# Fitting an antibody to an acidic helix and an exposed strand

A protein surface that mixes charged and greasy groups poses an awkward problem. Carboxylates are costly to pull out of water unless they find polar partners, while hydrophobic side chains favor being covered. This site on 3-dehydroquinate dehydratase from *Prochlorococcus marinus* offered both, with an acidic helix beside a strand bearing aromatic residues.

Target sequence: MDLLLINGPNLNLVGKREPSIYGSQTLEDIQEELLTLANELGANLKFFQSNSEGEMIDCIQNSVGSIDGILINAGAYTHTSIALRDALLGVAIPYVEVHLSNIYSREEFRHKSFLSDKALGLVCGFGANSYQLALEGIVSYLKRV

The binder was an antibody Fv, numbered here sequentially along each chain.

Starting design: VH: QVQLVQSGAEVKKPGSSVKVSCKASGGTEYIKKVSWVRQAPGQGLEWMGWIDTRKGKTNYAQKFQGRVIITADESSNTAYMELNSLKSEDTAVYYCAKTKFSVEEFVSSTPIYYFDIWGQGTMVTVSS VL: DIVLTQTPLSLPVSLGDQASISCRSSQSLLDSNGNTYVHWYLQKPGQSPKLLIYKTSNRASGVPDRFSGSGSGTDFTLKISRVEAEDLGVYFCSQFSETSGFTFGAGTKLELK

Modelled complex:
């Protein structure tokens, strides 16, 4: 099965700045651990990161016919982007919403997601492990009849 | 920025062991994966193995399985390579190198590894 | 194991010349997604190796744009558009695979005529 992890704005900076706030694991460190786990689960995991909403939309659209499931951490666009929501609904690929932090313990404007109500699931608050839990969840779902 | 500083040169007898240290200093970056690579006089480069410094997990080149032990002390940001049962053909400069993981976006399902920072090298001479 | 063969082993040049170094692998380095990666290191006299090119064509930080890398499958090339004195030394290509680990070419010595 072919999976895609999409990371939105500023996630290229995780672990490179403010490690006392976001931890010392970089996006590359997270990707390395996820690739190991994906191989153990028998999945091919591909990666994409962009700060551009338009590039994320194009990536989602280009996944039709080649990607079986999406993991998405849309960063701030989680809370603002109807366009990303419409792209995900339009391609109808199963997806899991991911966050490093517990967004419900942060500012009230982060409590609303435009993506979560149609997602297969939501994993937040476990730092880098949120990605691993989400990967296990989507693989388990896709292996069921 | 970050530098890898290795222990000094050593002269050893055949059958003995050597342990070389590699300390990361001069920056705030934690070194997550360290490889050891050796170079015999006038020869090319030969990878010996790596360690994931956080997990302590090692990967050894087949040629060195059973003779090399790579360890790390996370608290001091230091890696070690021990080579046992030394022979004269083990005379070489031993380098530590920061092993960097990367991906190619859209396409990568295979890990990409290379060495972005190298230590200064440690000469180990094995003679009777 | 994957063997990397570099040619030439010695490359005499004059300063300002264009230089080209070949690295050929014994097996295709294409992964299941059609990607291949070779990395290049420069070892100047009396120094440790230093990263020059990573992922076939990307220059490491501080590497001048006169260096370029290209290639795919089994054939990879490093080019220097105008050789300068600081470019002299031994160039190594390298690959990683899960089955062979890291392997290196034997090196190409770039030296003055």
């Amino acid at each position: 099965m072919d999976l895609l992890l999409i990371n939105g704005p500023n996630l290229n900076l995780v672990g490179k700045r403010e490690p006392s706030i976001y931890g010392s694991q970089t996006l590359e460190d997270i990707q390395e651990e996820l690739l190991t786990l994906a191989n153990e689960l028998g999945a091919n995991l591909k990666f994409f990161q962009s700060n551009s909403e338009g590039e994320m939309i194009d990536c989602i659209q280009n996944s039709v016919g080649s990607i079986d499931g999406i993991l998405i951490n849309a960063g701030a666009y989680t809370h603002t982007s109807i366009a990303l929501r419409d792209a995900l609904l339009g391609v109808a690929i199963p997806y899991v919403e991911v966050h490093l932090s517990n967004i419900y313990s942060r500012e009230e404007f982060r409590h609303k997601s435009f993506l979560s109500d149609k997602a297969l699931g939501l994993v937040c608050g476990f730092g880098a492990n949120s990605y691993q839990l989400a990967l296990e969840g989507i693989v388990s779902y896709l292996k069921r009849v | 920025q970050v530098q890898l500083v290795q222990s000094g040169a050593e002269v050893k007898k055949p059958g003995s062991s050597v342990k070389v240290s590699c300390k990361a200093s001069g920056g705030t970056e934690y070194i997550k994966k360290v490889s050891w690579v050796r170079q015999a006089p006038g020869q090319g480069l030969e990878w010996m193995g790596w360690i994931d410094t956080r997990k302590g997990k090692t990967n050894y080149a087949q040629k060195f399985q059973g003779r090399v032990i790579i360890t790390a002390d996370e608290s001091s940001n230091t890696a070690y390579m021990e080579l046992n049962s030394l022979k004269s053909e083990d005379t070489a400069v031993y380098y530590c190198a920061k092993t960097k993981f990367s991906v190619e976006e859209f396409v990568s399902s295979t890990p990409i590894y290379y060495f972005d920072i190298w230590g200064q090298g440690t000469m180990v001479t094995v003679s009777s | 194991d994957i063997v990397l063969t570099q040619t030439p082993l010695s490359l005499p040049v004059s300063l300002g010349d264009q230089a080209s170094i070949s690295c050929r692998s014994s097996q295709s380095l294409l992964d299941s997604n059609g990607n291949t990666y070779v990395h290049w290191y420069l070892q100047k006299p009396g120094q440790s190796p230093k990263l020059l090119i990573y992922k076939t064509s990307n220059r490491a930080s501080g590497v001048p744009d006169r260096f370029s890398g290209s290639g795919s499958g089994t054939d990879f090339t490093l080019k220097i558009s105008r050789v300068e004195a600081e470019d002299l030394g031994v160039y190594f290509c390298s690959q990683f695979s899960e089955t062979s680990g890291f392997t290196f070419g034997a090196g190409t010595k770039l030296e003055l005529k």

All structures and outcomes below were computed, and none was measured in an experiment.

At the start, heavy-chain K32 and K33 formed salt bridges with target D29 and E32, respectively. The third heavy-chain binding loop, CDR-H3, laid F101 on the helix and reached the strand with V103, E105 and F106. A script chose the swaps, and each trial was built on and compared with the best design so far, called the reference.

## Trial 1: Heavy-chain K32L + S109N

The K32L + S109N variant's engagement with the target likely intensified, and it became the reference.

In CDR-H1, leucine gave up lysine's salt bridge to target D29 but lay against D29, E32 and E33. Even acidic side chains have carbon stems that a leucine can cover. In CDR-H3, serine had only grazed the target, whereas the longer asparagine touched target L35 and hydrogen-bonded to the L45 backbone.

The pose also shifted, bringing heavy-chain Y30 onto target S24 and Q25, and heavy-chain D52 near the similarly charged target E33. Either swap could have driven the gain.

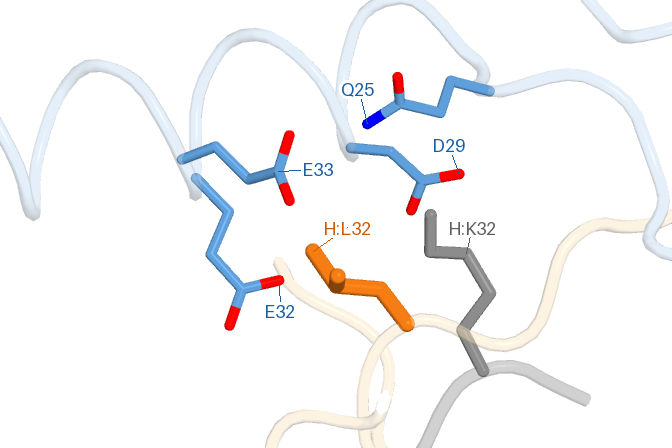
Heavy-chain K32L near target Q25, D29, E32 and E33, with the old side chain in gray, the new one in orange and target residues in blue. These views use one predicted model apiece and draw its polar contacts as dashes; only those that persist from model to model count as bonds in the text.

## Trial 2: Heavy-chain L32E + F101K

The prediction for L32E + F101K was sharply affinity-reducing.

The variant had no reliable pose, so its contacts were unknown. Glutamate at heavy-chain 32 would have faced target D29, E32 and E33, inviting repulsion. Lysine at 101 might seem suited to an acidic helix, but it removed a ring that had covered target E28, Q31, E32 and L35.

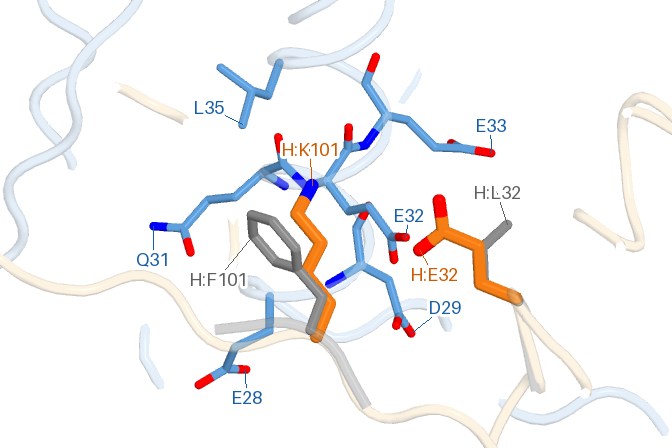
Heavy-chain F101K and L32E, laid onto the earlier design's pose, with target E28, D29, Q31, E32, E33 and L35.

## Trial 3: Heavy-chain L32M + F101N + P111M

When modeled, L32M + F101N + P111M appeared to impair binding.

The pose moved. Heavy-chain M32 touched only target D29, while N101 hydrogen-bonded to target D29 and E32 but lost phenylalanine's contact with Q31 and L35. Methionine at heavy-chain 111 reached target E32 and L35, where proline had made only a glancing contact, and heavy-chain K55 gained a salt bridge to target E33. New polar bonds may not have repaid the lost packing, since they replace bonds already made with water.

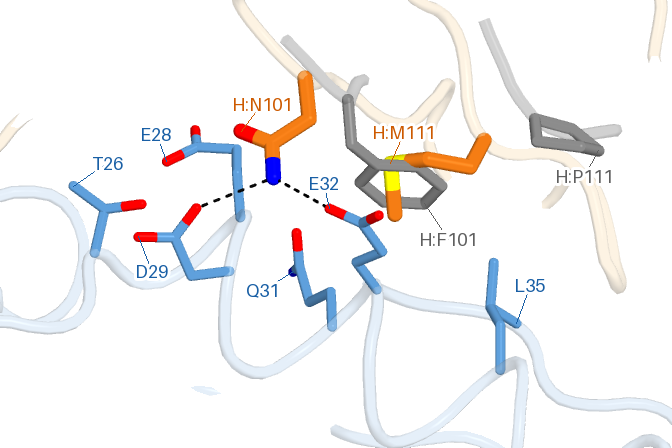
Heavy-chain F101N and P111M beside target T26, E28, D29, Q31, E32 and L35.

## Trial 4: Heavy-chain F101L + V103A

The F101L + V103A variant was predicted to bind far less favorably than the reference.

No dependable pose emerged. Both swaps kept hydrophobic character but shrank a side chain, one over the target helix and the other against target F47. Being greasy was apparently not enough, and size or shape probably mattered at one or both positions.

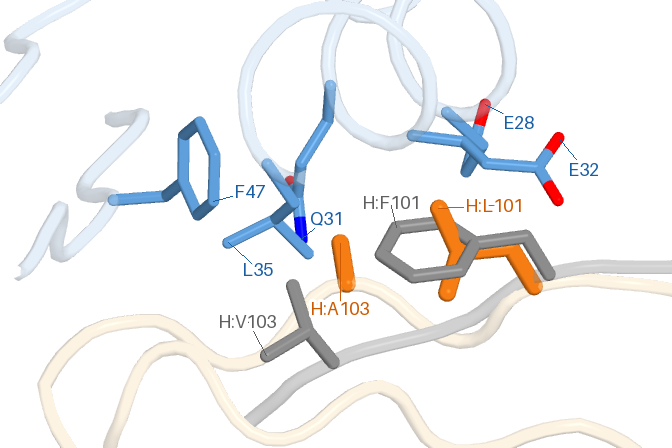
Heavy-chain F101L and V103A with target E28, Q31, E32, L35 and F47.

## Trial 5: Heavy-chain G27L + Y30L + F101D

The expected consequence of G27L + Y30L + F101D was greatly weakened binding.

Again the binder could not be placed with confidence. Heavy-chain G27 had made no steady contact, but Y30 had rested on target S24 and Q25. Aspartate at heavy-chain 101 both removed a ring and would have put negative charge near target E28 and E32, a plausible liability that this combination could not isolate.

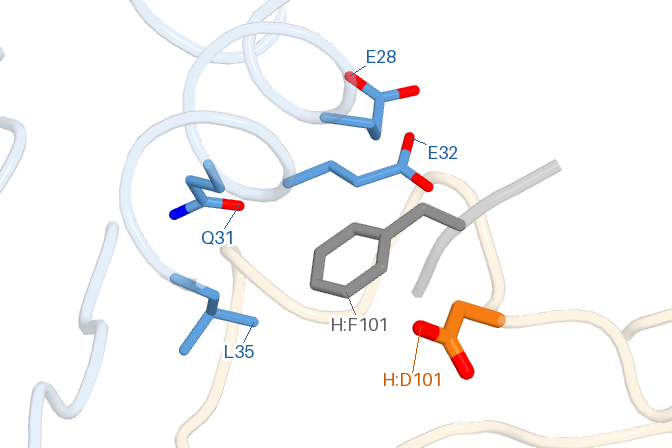
Heavy-chain F101D with target E28, Q31, E32 and L35.

## Trial 6: Heavy-chain R54K + E105Q + V107E

The R54K + E105Q + V107E variant likely engaged the target more strongly, and all three swaps were carried into the new reference.

In CDR-H2, lysine kept arginine's salt bridge to target E33 and added a hydrogen bond to target Q25. In CDR-H3, Q105 retained the hydrogen bond to the target Q49 backbone, while its packing moved from target F47 and F48 to F48 and Q49. A neutral amide is generally cheaper to bury than a carboxylate, which may have helped.

Heavy-chain E107 just brushed target K46, where valine had made no steady contact. Heavy-chain D52 no longer sat close to target E33, and heavy-chain L32 also lost touch with that residue. No single swap could be credited.

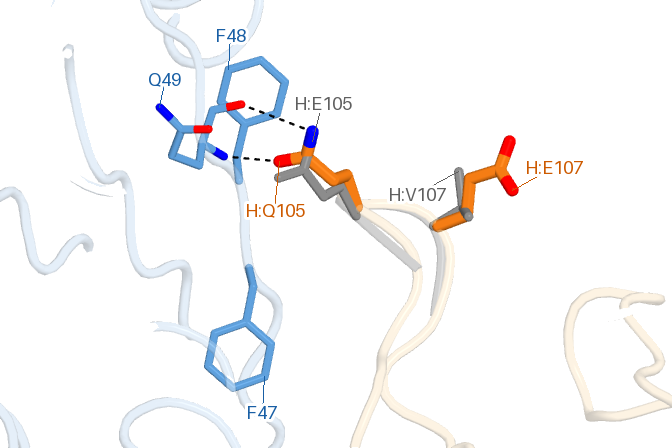
Heavy-chain E105Q and V107E beside target F47, F48 and Q49.

## Trial 7: Heavy-chain T28V + K100D

T28V + K100D was predicted to be roughly affinity-neutral, so the reference stayed.

Heavy-chain T28 had skimmed target G23 and S24, and valine instead met target P19. Heavy-chain position 100 had no consistent contact as either lysine or aspartate, which may explain why a charge reversal was tolerated.

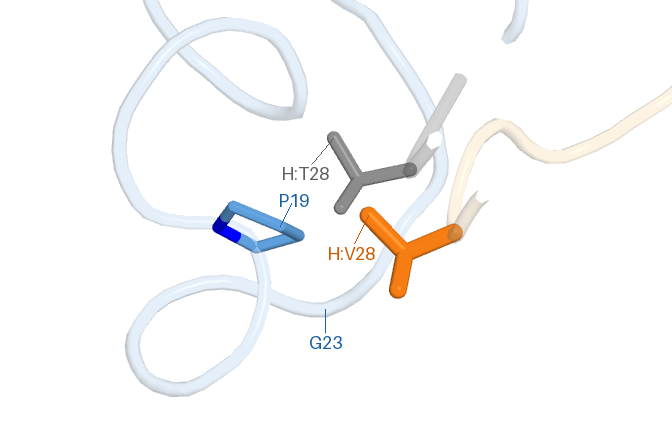
Heavy-chain T28V near target P19 and G23.

## Trial 8: Heavy-chain F106L + N109Q + P111E

The model suggested that F106L + N109Q + P111E impaired binding.

Heavy-chain L106 kept the backbone-to-backbone hydrogen bond with target F47, but touched F48 in place of L4, C59 and N62. Heavy-chain Q109 still reached target L35 and the L45 backbone, yet lost the hydrogen bond to N44. Glutamate replaced proline against target L35, putting a charge beside a hydrophobic group.

Elsewhere, heavy-chain Y113 lost its hydrogen bond to target E32, and heavy-chain Y30 left target S24 for D29 and E33. The cost may have been spread across these changes.

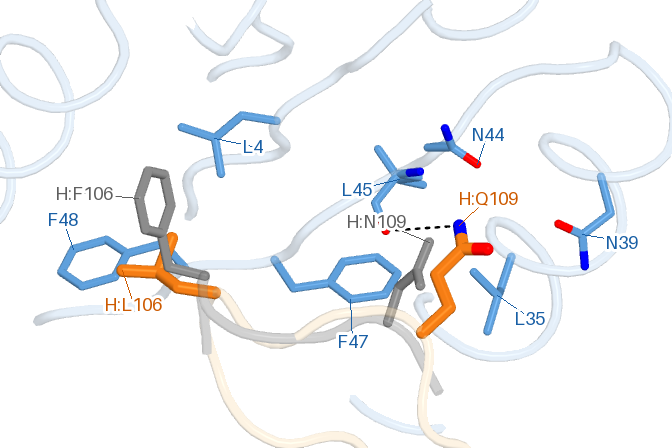
Heavy-chain F106L and N109Q with target L4, L35, N39, N44, L45, F47 and F48.

## Trial 9: Heavy-chain F101H + F106Y + N109V

From the simulations, the F101H + F106Y + N109V variant was expected to bind much less favorably than the reference.

Its pose was too uncertain to read. Histidine offered a smaller, more polar ring to the target helix, and tyrosine added a hydroxyl near target L4, C59 and N62. Valine's side chain could not reproduce asparagine's hydrogen bonds to target N44 and L45.

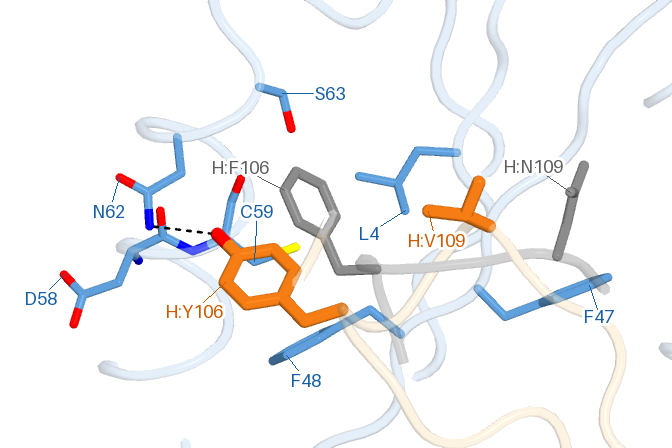
Heavy-chain F106Y and N109V with target L4, F47, F48, D58, C59, N62 and S63.

## Trial 10: Heavy-chain T28S + Y30R + Q105N

The computed consequence of T28S + Y30R + Q105N was severely weakened binding.

Heavy-chain position 28 remained marginal. Arginine at 30 found no stable partner, forfeiting tyrosine's contact with target S24 and Q25. The shorter N105 kept its hydrogen bond to the target Q49 backbone but packed only against F48, and heavy-chain F106 slipped off target C59. Looser packing at both ends of the interface was a plausible cause.

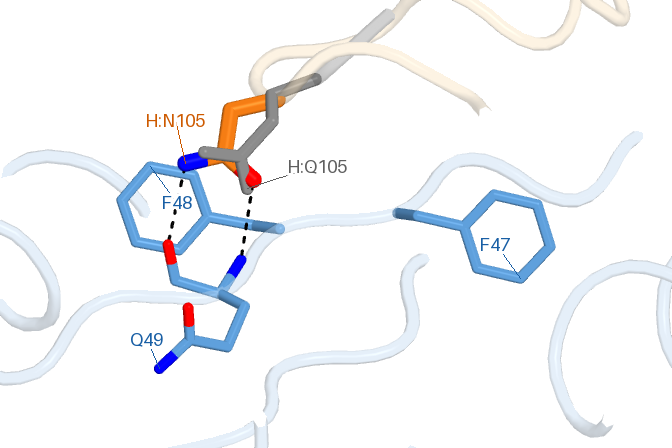
Heavy-chain Q105N beside target F47, F48 and Q49.

## Trial 11: Heavy-chain F106Y + light-chain N35K

With heavy-chain F106Y + light-chain N35K, engagement likely remained steady, and the reference was kept.

Tyrosine preserved contact with target L4 and C59 and the backbone bond to F47, while adding a hydrogen bond to the target N62 backbone. That bond brought no evident benefit. Light-chain position 35 made no steady contact before or after. This tolerance suggested that F101H or N109V was the larger problem in trial 9.

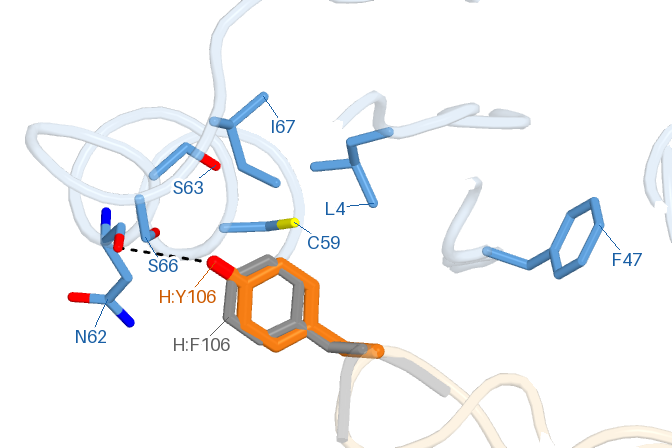
Heavy-chain F106Y among target L4, F47, C59, N62, S63, S66 and I67.

## Trial 12: Heavy-chain T28F + F101N

The forecast for T28F + F101N was strongly affinity-reducing.

No convincing pose was found. A bulky ring replaced a peripheral threonine, while the ring covering target Q31, E32 and L35 was removed. Heavy-chain N101 had retained a pose in trial 3, so the accompanying swaps or the different reference evidently mattered too.

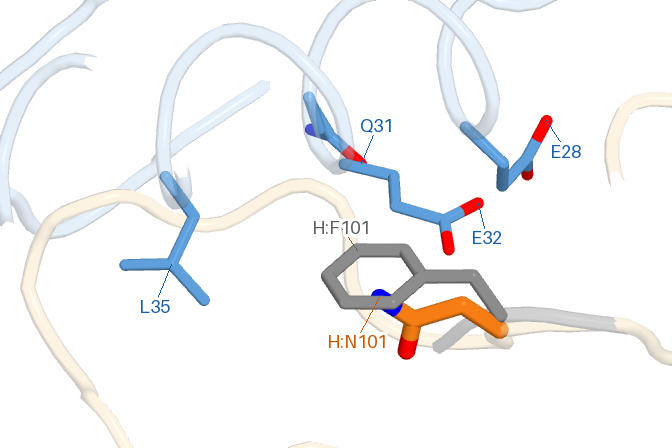
Heavy-chain F101N, laid onto the earlier design's pose, with target E28, Q31, E32 and L35.

## Trial 13: Heavy-chain K54R + F106G

In the model, K54R + F106G appeared to leave binding about the same, and the reference stood.

Arginine kept the salt bridge to target E33 and lay against it, but lost the hydrogen bond to Q25. Glycine surrendered all of phenylalanine's packing with target L4, C59 and N62, yet the backbone bond to F47 survived.

Unless arginine compensated, the ring at heavy-chain 106 contributed less than its contacts implied. That also made F106L a less obvious culprit in trial 8.

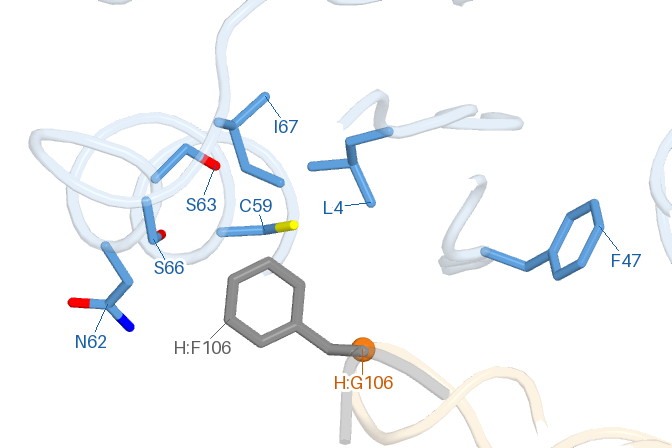
Heavy-chain F106G with target L4, F47, C59, N62, S63, S66 and I67.

## Trial 14: Heavy-chain T28S + Y30W

The T28S + Y30W variant was predicted to bind less favorably than the reference.

Serine, like threonine, only grazed target S24. Tryptophan kept contact with target Q25 but lost S24, suggesting that the larger ring fitted this loop less well than tyrosine. A cost from T28S could not be excluded.

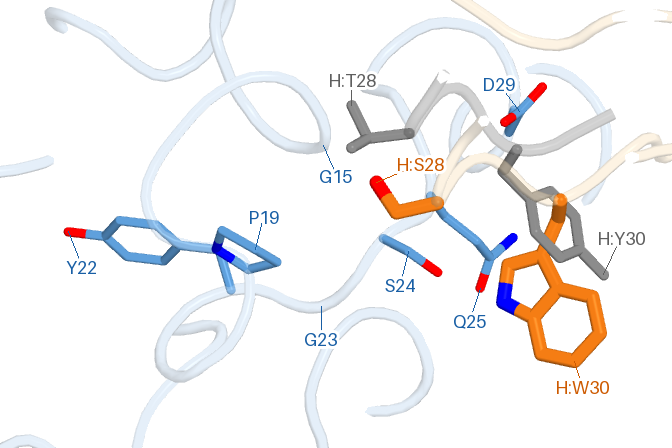
Heavy-chain Y30W and T28S near target G15, P19, Y22, G23, S24, Q25 and D29.

## Trial 15: Heavy-chain T28V + E29F

The predicted consequence of T28V + E29F was a large loss of binding strength.

Heavy-chain V28 settled against target S24, while heavy-chain Y30 lost that contact. Heavy-chain E29 had scarcely reached target G23, and phenylalanine found no lasting partner. Because T28V was tolerated in trial 7, E29F was the likelier cause, though the contacts did not explain the size of the drop.

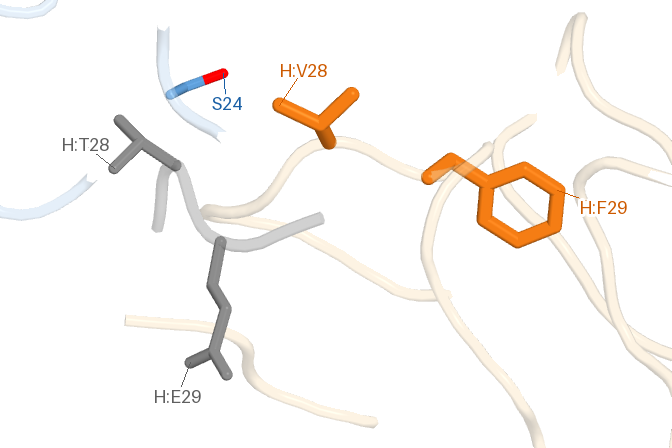
Heavy-chain T28V and E29F near target S24, with the old binder laid onto the new pose.

## What this target wants from a binder

The best design came from trial 6 and carried heavy-chain K32L + R54K + E105Q + V107E + S109N. It was predicted to bind far better than the start, with a confidently modeled interface.

Final design: VH: QVQLVQSGAEVKKPGSSVKVSCKASGGTEYILKVSWVRQAPGQGLEWMGWIDTKKGKTNYAQKFQGRVIITADESSNTAYMELNSLKSEDTAVYYCAKTKFSVEQFESNTPIYYFDIWGQGTMVTVSS VL: DIVLTQTPLSLPVSLGDQASISCRSSQSLLDSNGNTYVHWYLQKPGQSPKLLIYKTSNRASGVPDRFSGSGSGTDFTLKISRVEAEDLGVYFCSQFSETSGFTFGAGTKLELK

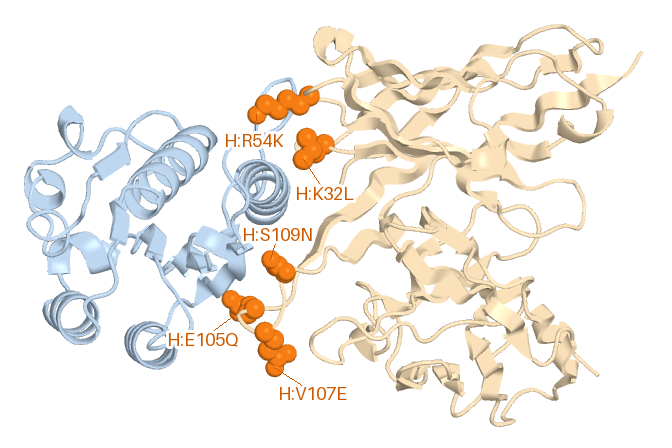
The whole final complex, with the target in pale blue, the binder in pale orange and side chains that differ from the start as orange spheres.

On the helix, the predictions favored hydrophobic cover with polar partners around it. Heavy-chain F101 covered target Q31, E32 and L35, and every variant replacing it fared worse, although none changed it alone. Heavy-chain L32 and P111 extended that cover. Heavy-chain K33 and Y113 bonded to target E32, and either lysine or arginine at heavy-chain 54 paired with target E33.

Along the strand, the favored design used neutral amides at heavy-chain 105 and 109 to reach the backbone of target Q49 and L45, with heavy-chain V103 against target F47. Heavy-chain 106 supplied a backbone hydrogen bond and tolerated very different side chains. At the target's S24 and Q25 loop, tyrosine was the preferred residue at heavy-chain 30.

The predictions argued against shrinking F101 or making it polar, placing acids against the acidic helix, giving up the hydrogen bonds of N109, and adding bulky rings at heavy-chain 28 to 30.